# Nanobody variants against a bacterial nitroreductase domain-containing protein

The surface covered by this nanobody was a largely helical patch on a bacterial nitroreductase domain-containing protein. It comprised two helical stretches, the short loop joining them and a neighboring segment, with hydrophobic side chains lying among lysines and glutamates.

Target sequence: MNVWDAIETRKSYRVFKKDPVPKNLIKRILTAGGKAPSSANMQPWEFVVVAGQKRDELSQMMLKSFIGQKKGYDILGKNSFFPQELLDRRKKFFEDVFKKLSEHNESPMKYVMEGSLRFYDAPIMILVFIDKRIAKRFLFDIGASVQNVVLAAQSEGLGSHLLGLVLKYQETAKKMLQVPEEKEMVIGMCLGYPDMDNPINDFTPGRADLNQFVKWIGI

Starting nanobody sequence: QVQLVESGGRLVQTGGSLRLSCAASGDTFDIVDVGWFRQAPGKEREFVAAINGIFPFTYYADSVAGRFTISRDNAKNTVALQMNSLKPEDTAIYYCAASGWKSGTLFYAYWGQGTQVTVSS

A model of the two together, with the target as the first chain:
């Protein structure tokens, strides 16, 4: 698969097969993450790959903590400032995903929130860290590395989904996985073979037209 | 546990309007999503509309978008389905359904008994 095919076909999958992912394939994909550019070549990304019993245990601890809390949780960041155009895109996206899930008799908010903490039952959990003492501008370098991993996985017939909700449980994760205190989780990711027979995976979100995010100067 | 009771189903003429109501009781703070589903004779139950119990997101099946409006009244623990421009193909039993954090399933776990809507020509 060429890079354009990987970019065009990549999406966030919500249903995965149970099939194990070979460790050598995971190594190949993560090597692509290591090839990303970074400021002064500092390569600030750190990946923790979790599989098998430890993956299941961590996922269940996160889910148990979530279910035991009083609900009213603001996953959408309603206390944060966002320009109205971005809020409209978010509203459209969630309404489209939630419609898809409801058409298949799934409770949308429950599916997305609990699914995130179960890593959508994918066999591979990947947690991405940066040293918390590093300036926030280096999160761009983490994003470049993570996107390389996502595209490399797509090119190998794997699917992925980047997961933000898991960040709220990073202290539990760091304790269980013996990750040092100075490391801060940037994003979670699940990795596996997507179940393309499940219609929930047929959803592809819309994208803004080029003229909404590009301004041309001298060209 | 959550209990749901639908009301408002009746016979109406093509082009008419009708408002269905769903009253929730029991552990209503557990409710996450509330939806309306319908089942016509000889057909499978299908999604109509839903509203999120936490956020003001609403979702509609393509067949009813622009004609039906779902809303909720938190003070009365009710969800309403306003149905306008009704067509004979809207004839069905309409069910209110809800999900809860404690239900142990990802599906809509709580269902009402249904209310009959009949649209005549």
């Amino acid at each position: 698969m060429n890079v354009w095919d990987a970019i065009e076909t990549r999406k966030s999958y919500r249903v995965f097969k149970k099939d194990p992912v070979p460790k050598n394939l995971i190594k190949r994909i993560l090597t692509a993450g290591g090839k990303a550019p970074s400021s002064a070549n500092m390569q600030p990304w750190e990946f923790v790959v979790v599989a098998g019993q430890k993956r299941d245990e961590l996922s269940q601890m996160m889910l148990k903590s979530f279910i035991g809390q009083k609900k009213g949780y603001d996953i959408l960041g309603k206390n944060s400032f966002f320009p109205q155009e971005l809020l409209d895109r978010r509203k459209k996206f969630f309404e489209d995903v939630f419609k898809k899930l409801s058409e298949h008799n799934e409770s949308p908010m429950k599916y997305v929130m609990e699914g995130s903490l179960r890593f959508y039952d994918a066999p591979i959990m990947i947690l991405v860290f940066i040293d918390k003492r590093i300036a926030k501008r280096f999160l761009f370098d983490i994003g470049a590395s993570v996107q390389n991993v996502v595209l490399a996985a797509q090119s190998e017939g794997l699917g992925s989904h980047l997961l933000g909700l898991v960040l709220k449980y990073q202290e539990t994760a760091k304790k269980m996985l013996q990750v040092p205190e100075e490391k801060e989780m940037v994003i979670g990711m699940c990795l596996g073979y997507p179940d393309m027979d499940n219609p929930i995976n047929d959803f592809t979100p819309g994208r803004a037209d080029l003229n909404q995010f590009v301004k041309w100067i001298g060209i | 546990q959550v209990q749901l009771v639908e009301s408002g189903g009746r016979l109406v003429q093509t082009g008419g309007s009708l408002r269905l109501s769903c009253a929730a009781s029991g552990d209503t703070f557990d409710i996450v999503d509330v939806g309306w589903f319908r089942q016509a004779p000889g057909k499978e139950r299908e999604f109509v509309a839903a509203i999120n119990g936490i956020f003001p997101f609403t979702y509609y099946a393509d067949s009813v978008a622009g004609r039906f409006t779902i809303s909720r009244d938190n003070a009365k623990n009710t969800v309403a389905l306003q149905m306008n421009s009704l067509k004979p193909e809207d004839t069905a039993i309409y069910y209110c359904a809800a999900s809860g954090w404690k239900s142990g399933t990802l599906f809509y776990a709580y269902w009402g008994q249904g209310t009959q809507v009949t649209v005549s020509s």

All structures and binding outcomes described here were predicted by computation, and none was measured. Residues are numbered sequentially along each chain, without an antibody numbering scheme, and CDR1, CDR2 and CDR3 are the nanobody's three binding loops. Each design was made from, and compared with, the best design so far.

Design 1. F55N, in CDR2, was computed to be strongly unfavorable. The binder's phenylalanine had rested against I75 and L76 in a target loop. Asparagine is smaller and polar, so it probably could not replace the ring on this hydrophobic surface, although the variant gave no reliable model of the complex in which to check.

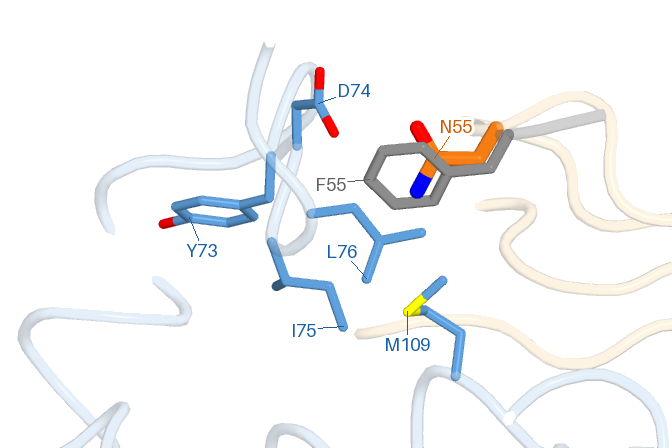
F55N is shown with the old side chain in gray, the new one in orange, and target residues including I75, L76 and M109 in blue. These views use one predicted model apiece and draw its polar contacts as dashes; the discussion ignores those that don't recur across predictions.

Design 2. F55Y+S99I+T105S+L106S was computed to be highly unfavorable. Besides altering the ring at binder position 55, it changed three CDR3 residues: S99 had hydrogen-bonded to target S107, the backbone of T105 had bonded to target K110, and L106 had lain against target K110, Y111 and E114. Isoleucine cannot make serine's side-chain hydrogen bond, which was one possible cost. The binder could not be placed with confidence, however, and no single edit could be blamed.

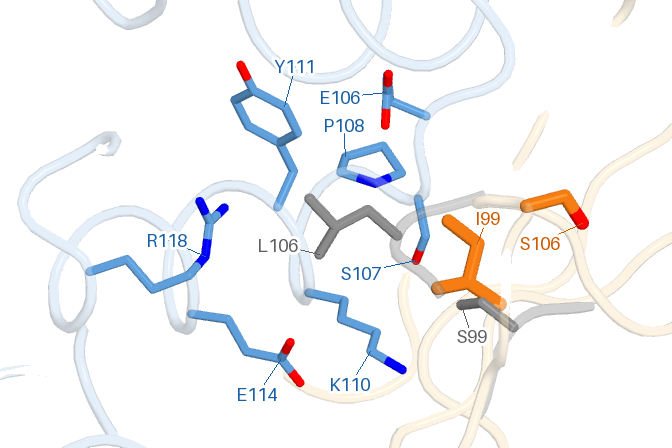
L106S and S99I are shown near target S107, K110, Y111 and E114.

Design 3. The CDR3 edit S103E was computed to be strongly unfavorable. The serine had formed a hydrogen bond with target K110. A glutamate beside a lysine might have made a salt bridge, yet no dependable binding arrangement emerged. The contacts did not explain the loss, and the starting sequence remained the best design so far.

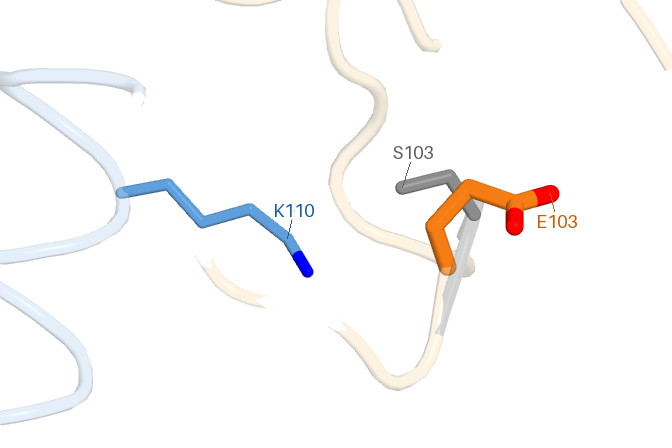
S103E is shown beside target K110.

Design 4. F107K, also in CDR3, was computed to be favorable. The phenylalanine had leaned on target N105 and E106, a polar stretch of loop with little to offer an aromatic ring. Lysine kept the contact with target E106 and added a salt bridge to it, so a better match of charge probably explained the gain. F107K was carried forward.

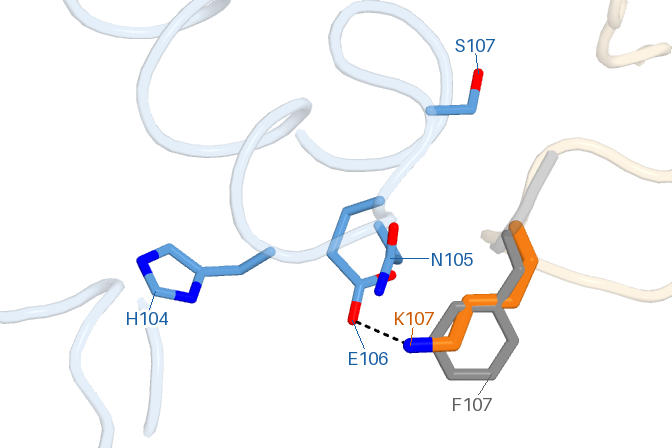
F107K is shown with target H104, N105, E106 and S107.

Design 5. Together, G53W+F57Y+K102D+L106T were computed to be neutral. In CDR2, position 53 made no lasting contact with either side chain, while Y57 kept target K91 and F98 but lost target F94 and E95. Binder D102 and D30 gained salt bridges to target K70, and binder T106 traded packing against target K110 and E114 for a hydrogen bond to target E106. Binder F55 also shifted from target L76 to Y73. Gains and losses may have canceled, and the edits were not kept.

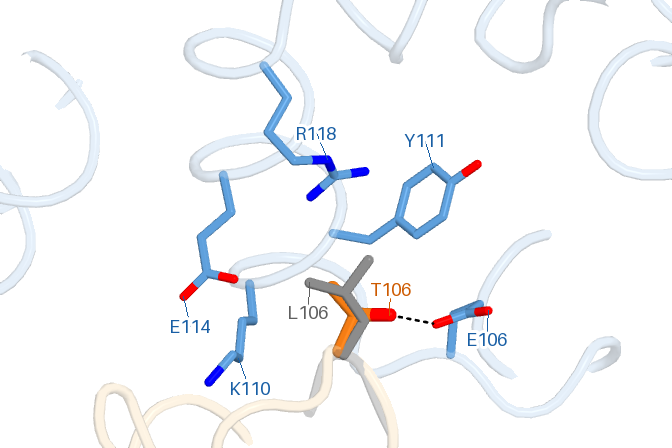
L106T is shown among target E106, K110, Y111 and E114.

Design 6. F57G+T58D+L106I+Y108H was computed to be very unfavorable. Binder F57 had nestled among K91, F94, E95 and F98 on a target helix, and glycine removed that whole side chain. T58D put an acid near target E95, while Y108H altered a residue that had hydrogen-bonded to target S102. Any of these, or the reshaped side chain at binder position 106, might have contributed, but there was no trustworthy complex to inspect.

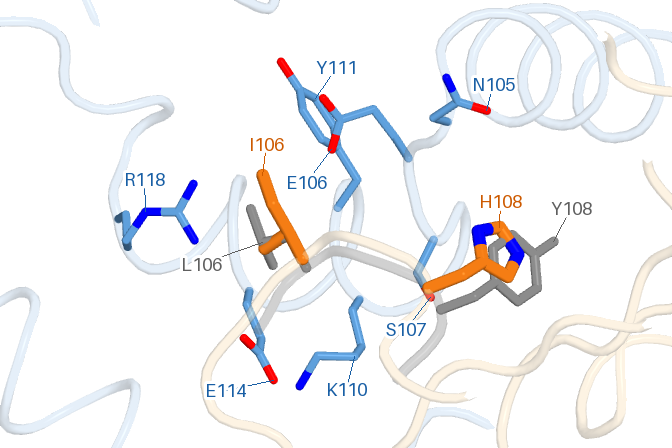
L106I and Y108H are shown near target E106, S107, K110 and Y111.

Design 7. On its own, L106S was computed to be neither favorable nor unfavorable. Serine gave up leucine's packing against target K110 and E114, stayed in touch with target Y111 and gained a hydrogen bond to target E106. The main-chain hydrogen bond with target S107 survived. A polar contact apparently made up for the lost bulk, and the best design so far was unchanged.

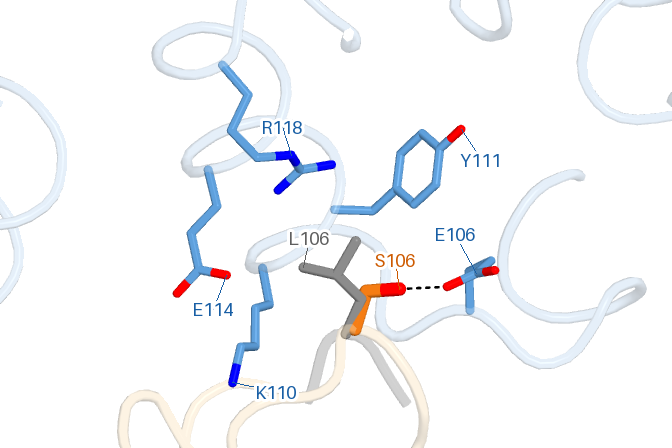
L106S is shown with target E106, K110, Y111 and E114.

Design 8. The CDR2 edit F55Y was computed to be favorable. Tyrosine preserved the ring's contacts with target L76 and M109 and added hydrogen bonds to the backbone of target I75 and L76. Set beside F55N, this suggested that a polar group was useful here when the ring remained to cover the hydrophobic surface. F55Y joined F107K in the best design so far.

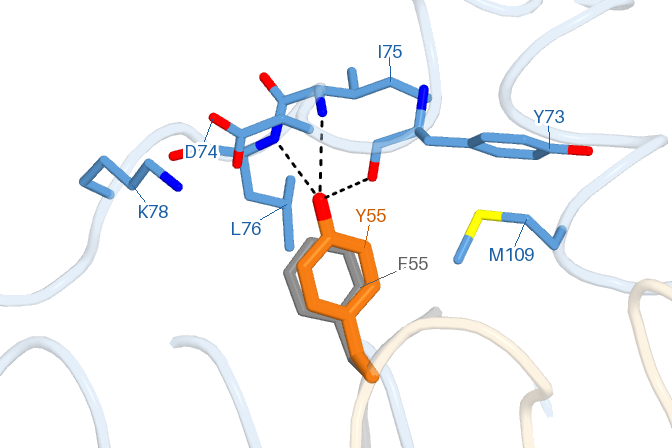
F55Y is shown near target I75, L76 and M109.

Design 9. In CDR1, F29D was computed to be neutral. Phenylalanine had made no persistent contact with the target, and aspartate only grazed target K71. The charges were complementary, but the encounter was probably too marginal to matter. This design was set aside.

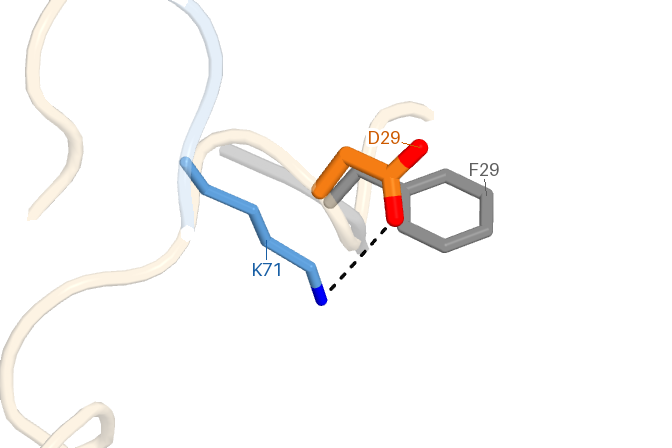
F29D is shown beside target K71.

Design 10. The combination F29D+N52D+Y59I+L106S was computed to be favorable. Binder D29 now formed a salt bridge with target K71, and binder D52 rested on target M109, which the asparagine had only brushed. Binder I59 kept target F98 and K99 but lost target E95 and P108, while binder S106 exchanged leucine's packing for a hydrogen bond to target E106. Elsewhere, binder V32 and D33 gained contacts with target K110, although binder Y55 lost its hydrogen bonds to the target backbone. F29D and L106S had each been neutral alone, so the gain may have come from the CDR2 edits or from the combination. All four were carried forward.

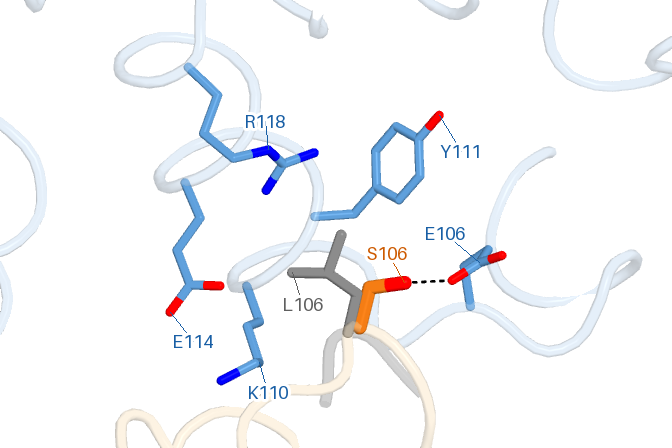
L106S is shown near target E106, K110, Y111, E114 and R118.

Design 11. F57Y+G104S+S106T+Y108F was computed to make little difference. Binder Y57 lost the phenylalanine's contacts with target L76, F98 and M109, and binder position 104 lost a faint contact with target K110. In exchange, binder T106 reached target Y111, and binder F108 spread onto target E106 and P108. Packing seemed to have been redistributed without net benefit, and the edits were dropped.

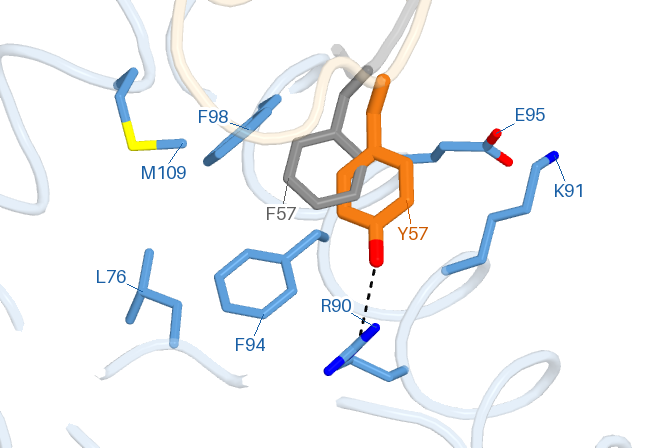
F57Y is shown among target L76, K91, F94, E95 and F98.

Design 12. I54A, in CDR2, was computed to be unfavorable. Isoleucine had pressed against target M109, whereas alanine made no stable contact, and binder F57 lost touch with the same methionine. Binder Y55 gained hydrogen bonds to target D74 and the backbone of target L76, but these apparently did not repay the lost hydrophobic packing. Isoleucine was retained.

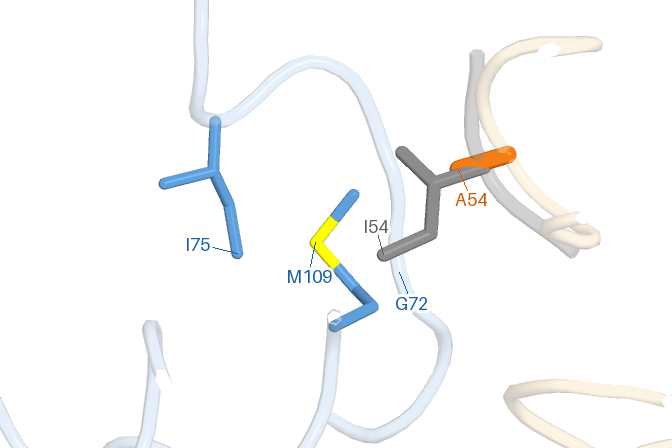
I54A is shown with target G72, I75 and M109.

Design 13. The conservative CDR3 edit T105S was computed to be neutral. Threonine had used its backbone to hydrogen-bond with target K110, and serine made only a glancing contact there. Neither that bond nor threonine's extra methyl group seemed essential, and the best design so far stood.

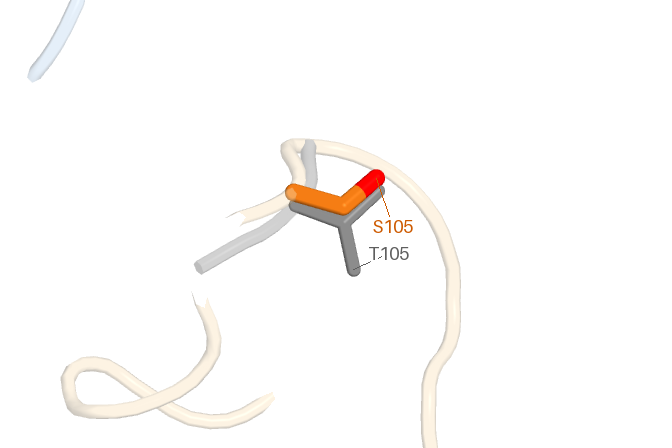
T105S is shown with no target residue close enough to be drawn.

Design 14. D33E+I59Y+T105P+S106G was computed to be strongly unfavorable. In CDR1, D33 had hydrogen-bonded to target S107 and to the backbone of target M109 and K110, and the longer glutamate lost the last of these. Binder P105 lost its position's bond to target K110, and binder G106 lost the bond to target E106. Binder Y59 reached target P108, but the salt bridge to target K71 disappeared and binder K102 came near the like-charged target K70. The damage may have accumulated across several edits.

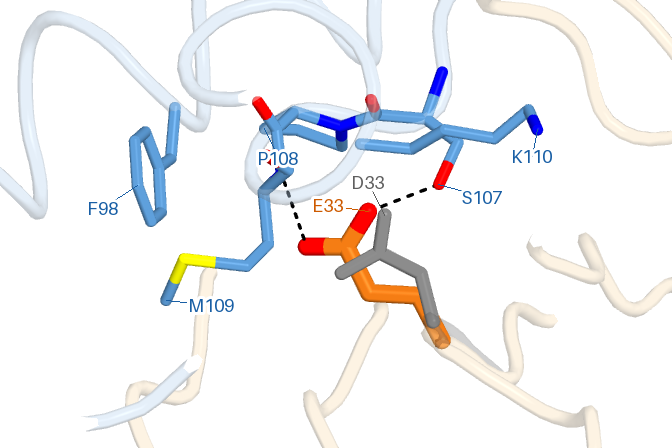
D33E is shown with target S107, P108, M109 and K110.

Design 15. D33F+T58D+S103G+S106G was computed to be highly unfavorable. Phenylalanine put a bulky ring where binder D33 had made hydrogen bonds, and T58D placed a negative charge near target E95. The two glycines may also have loosened CDR3. The prediction did not settle on a convincing complex, so these explanations could not be told apart.

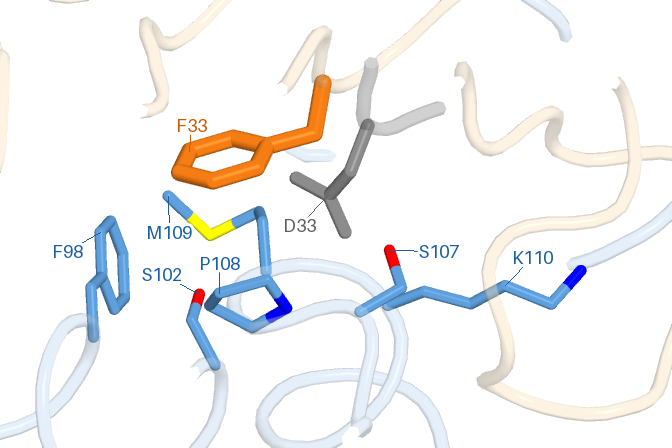
D33F is shown near target F98, S107, P108, M109 and K110.

Design 16. The single CDR1 edit V32S was computed to be strongly unfavorable. Valine had sat against target M109 and K110, whereas serine scarcely reached either. Binder F57 also lost target M109, and binder W101 lost target E114. New hydrogen bonds from binder Y55 to the target backbone did not compensate, suggesting that this small hydrophobic side chain supported packing beyond its own contacts.

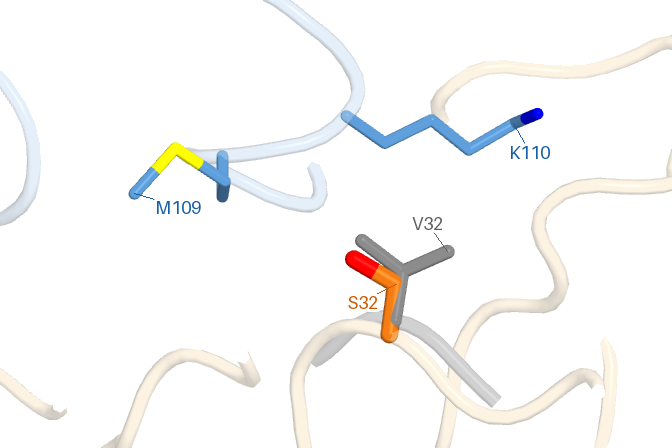
V32S is shown beside target M109 and K110.

Design 17. D33L+Y55L+I59W+S106R was computed to be very unfavorable. Binder L33 lost all of the aspartate's hydrogen bonds and touched only target P108, while binder R106 brought a positive charge close to target R118. Binder L55 added target Y73 and binder W59 made new hydrogen bonds to target F98 and S102, but binder D52 and I54 both left target M109, and the salt bridge to target K71 broke. These losses and the charge repulsion plausibly outweighed the gains, though no edit was isolated.

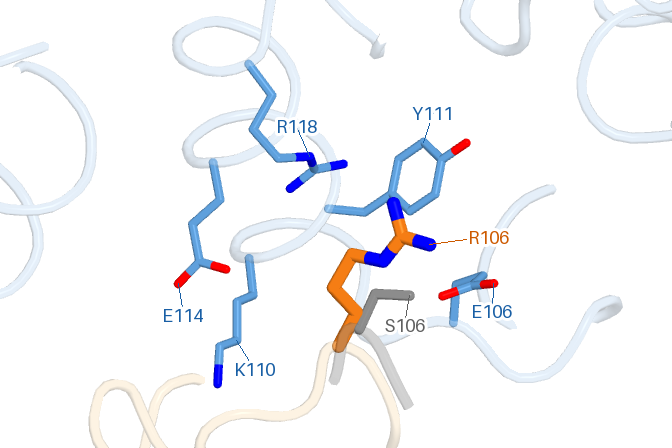
S106R is shown with target E106, Y111, E114 and R118.

The best design overall was design 10, which differed from the start by F29D+N52D+F55Y+Y59I+L106S+F107K. Together these edits were computed to be strongly favorable, and the interface was predicted with confidence.

Final nanobody sequence: QVQLVESGGRLVQTGGSLRLSCAASGDTDDIVDVGWFRQAPGKEREFVAAIDGIYPFTIYADSVAGRFTISRDNAKNTVALQMNSLKPEDTAIYYCAASGWKSGTSKYAYWGQGTQVTVSS

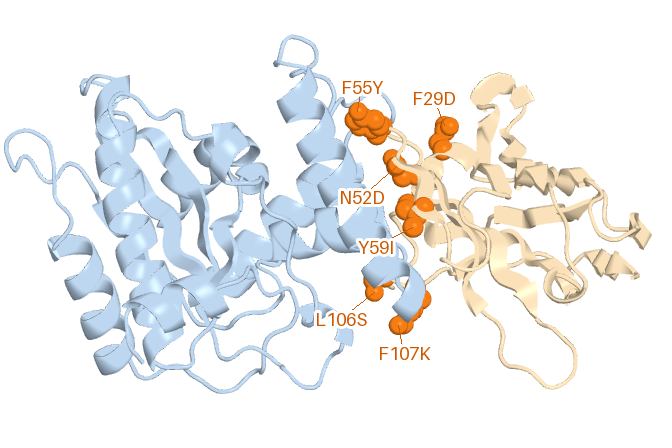
The final complex is shown with the target in pale blue, the binder in pale orange and the side chains that differ from the start as orange spheres.

The predictions favored a binder that surrounded target M109 with hydrophobic side chains. Binder V32 and I54 gave the clearest evidence, since shrinking either alone was unfavorable even as hydrogen bonds appeared elsewhere. Binder position 55 did best with an aromatic ring against target L76, preferably tyrosine, although its added hydrogen bonds were absent from the final model. Binder F57 and I59 covered the helix around target F98, and binder W101, which was never edited, lay against target F66, K110 and M113.

Among polar contacts, the predictions favored lysine at binder position 107, opposite target E106. They also appeared to favor a short acid at binder position 33, bonded to target S107 and the nearby backbone, though it was only ever replaced alongside other edits. Binder D29 and D52 were part of a gain only within a combination. Binder position 106 accepted leucine, serine or threonine, each keeping the main-chain bond to target S107.

The clearest edits to avoid were those that stripped hydrophobic bulk from binder positions 32, 54 or 55, along with glutamate at binder position 103. With less certainty, the predictions also argued against replacing binder D33, removing the ring at binder position 57, or placing a positive charge beside target R118.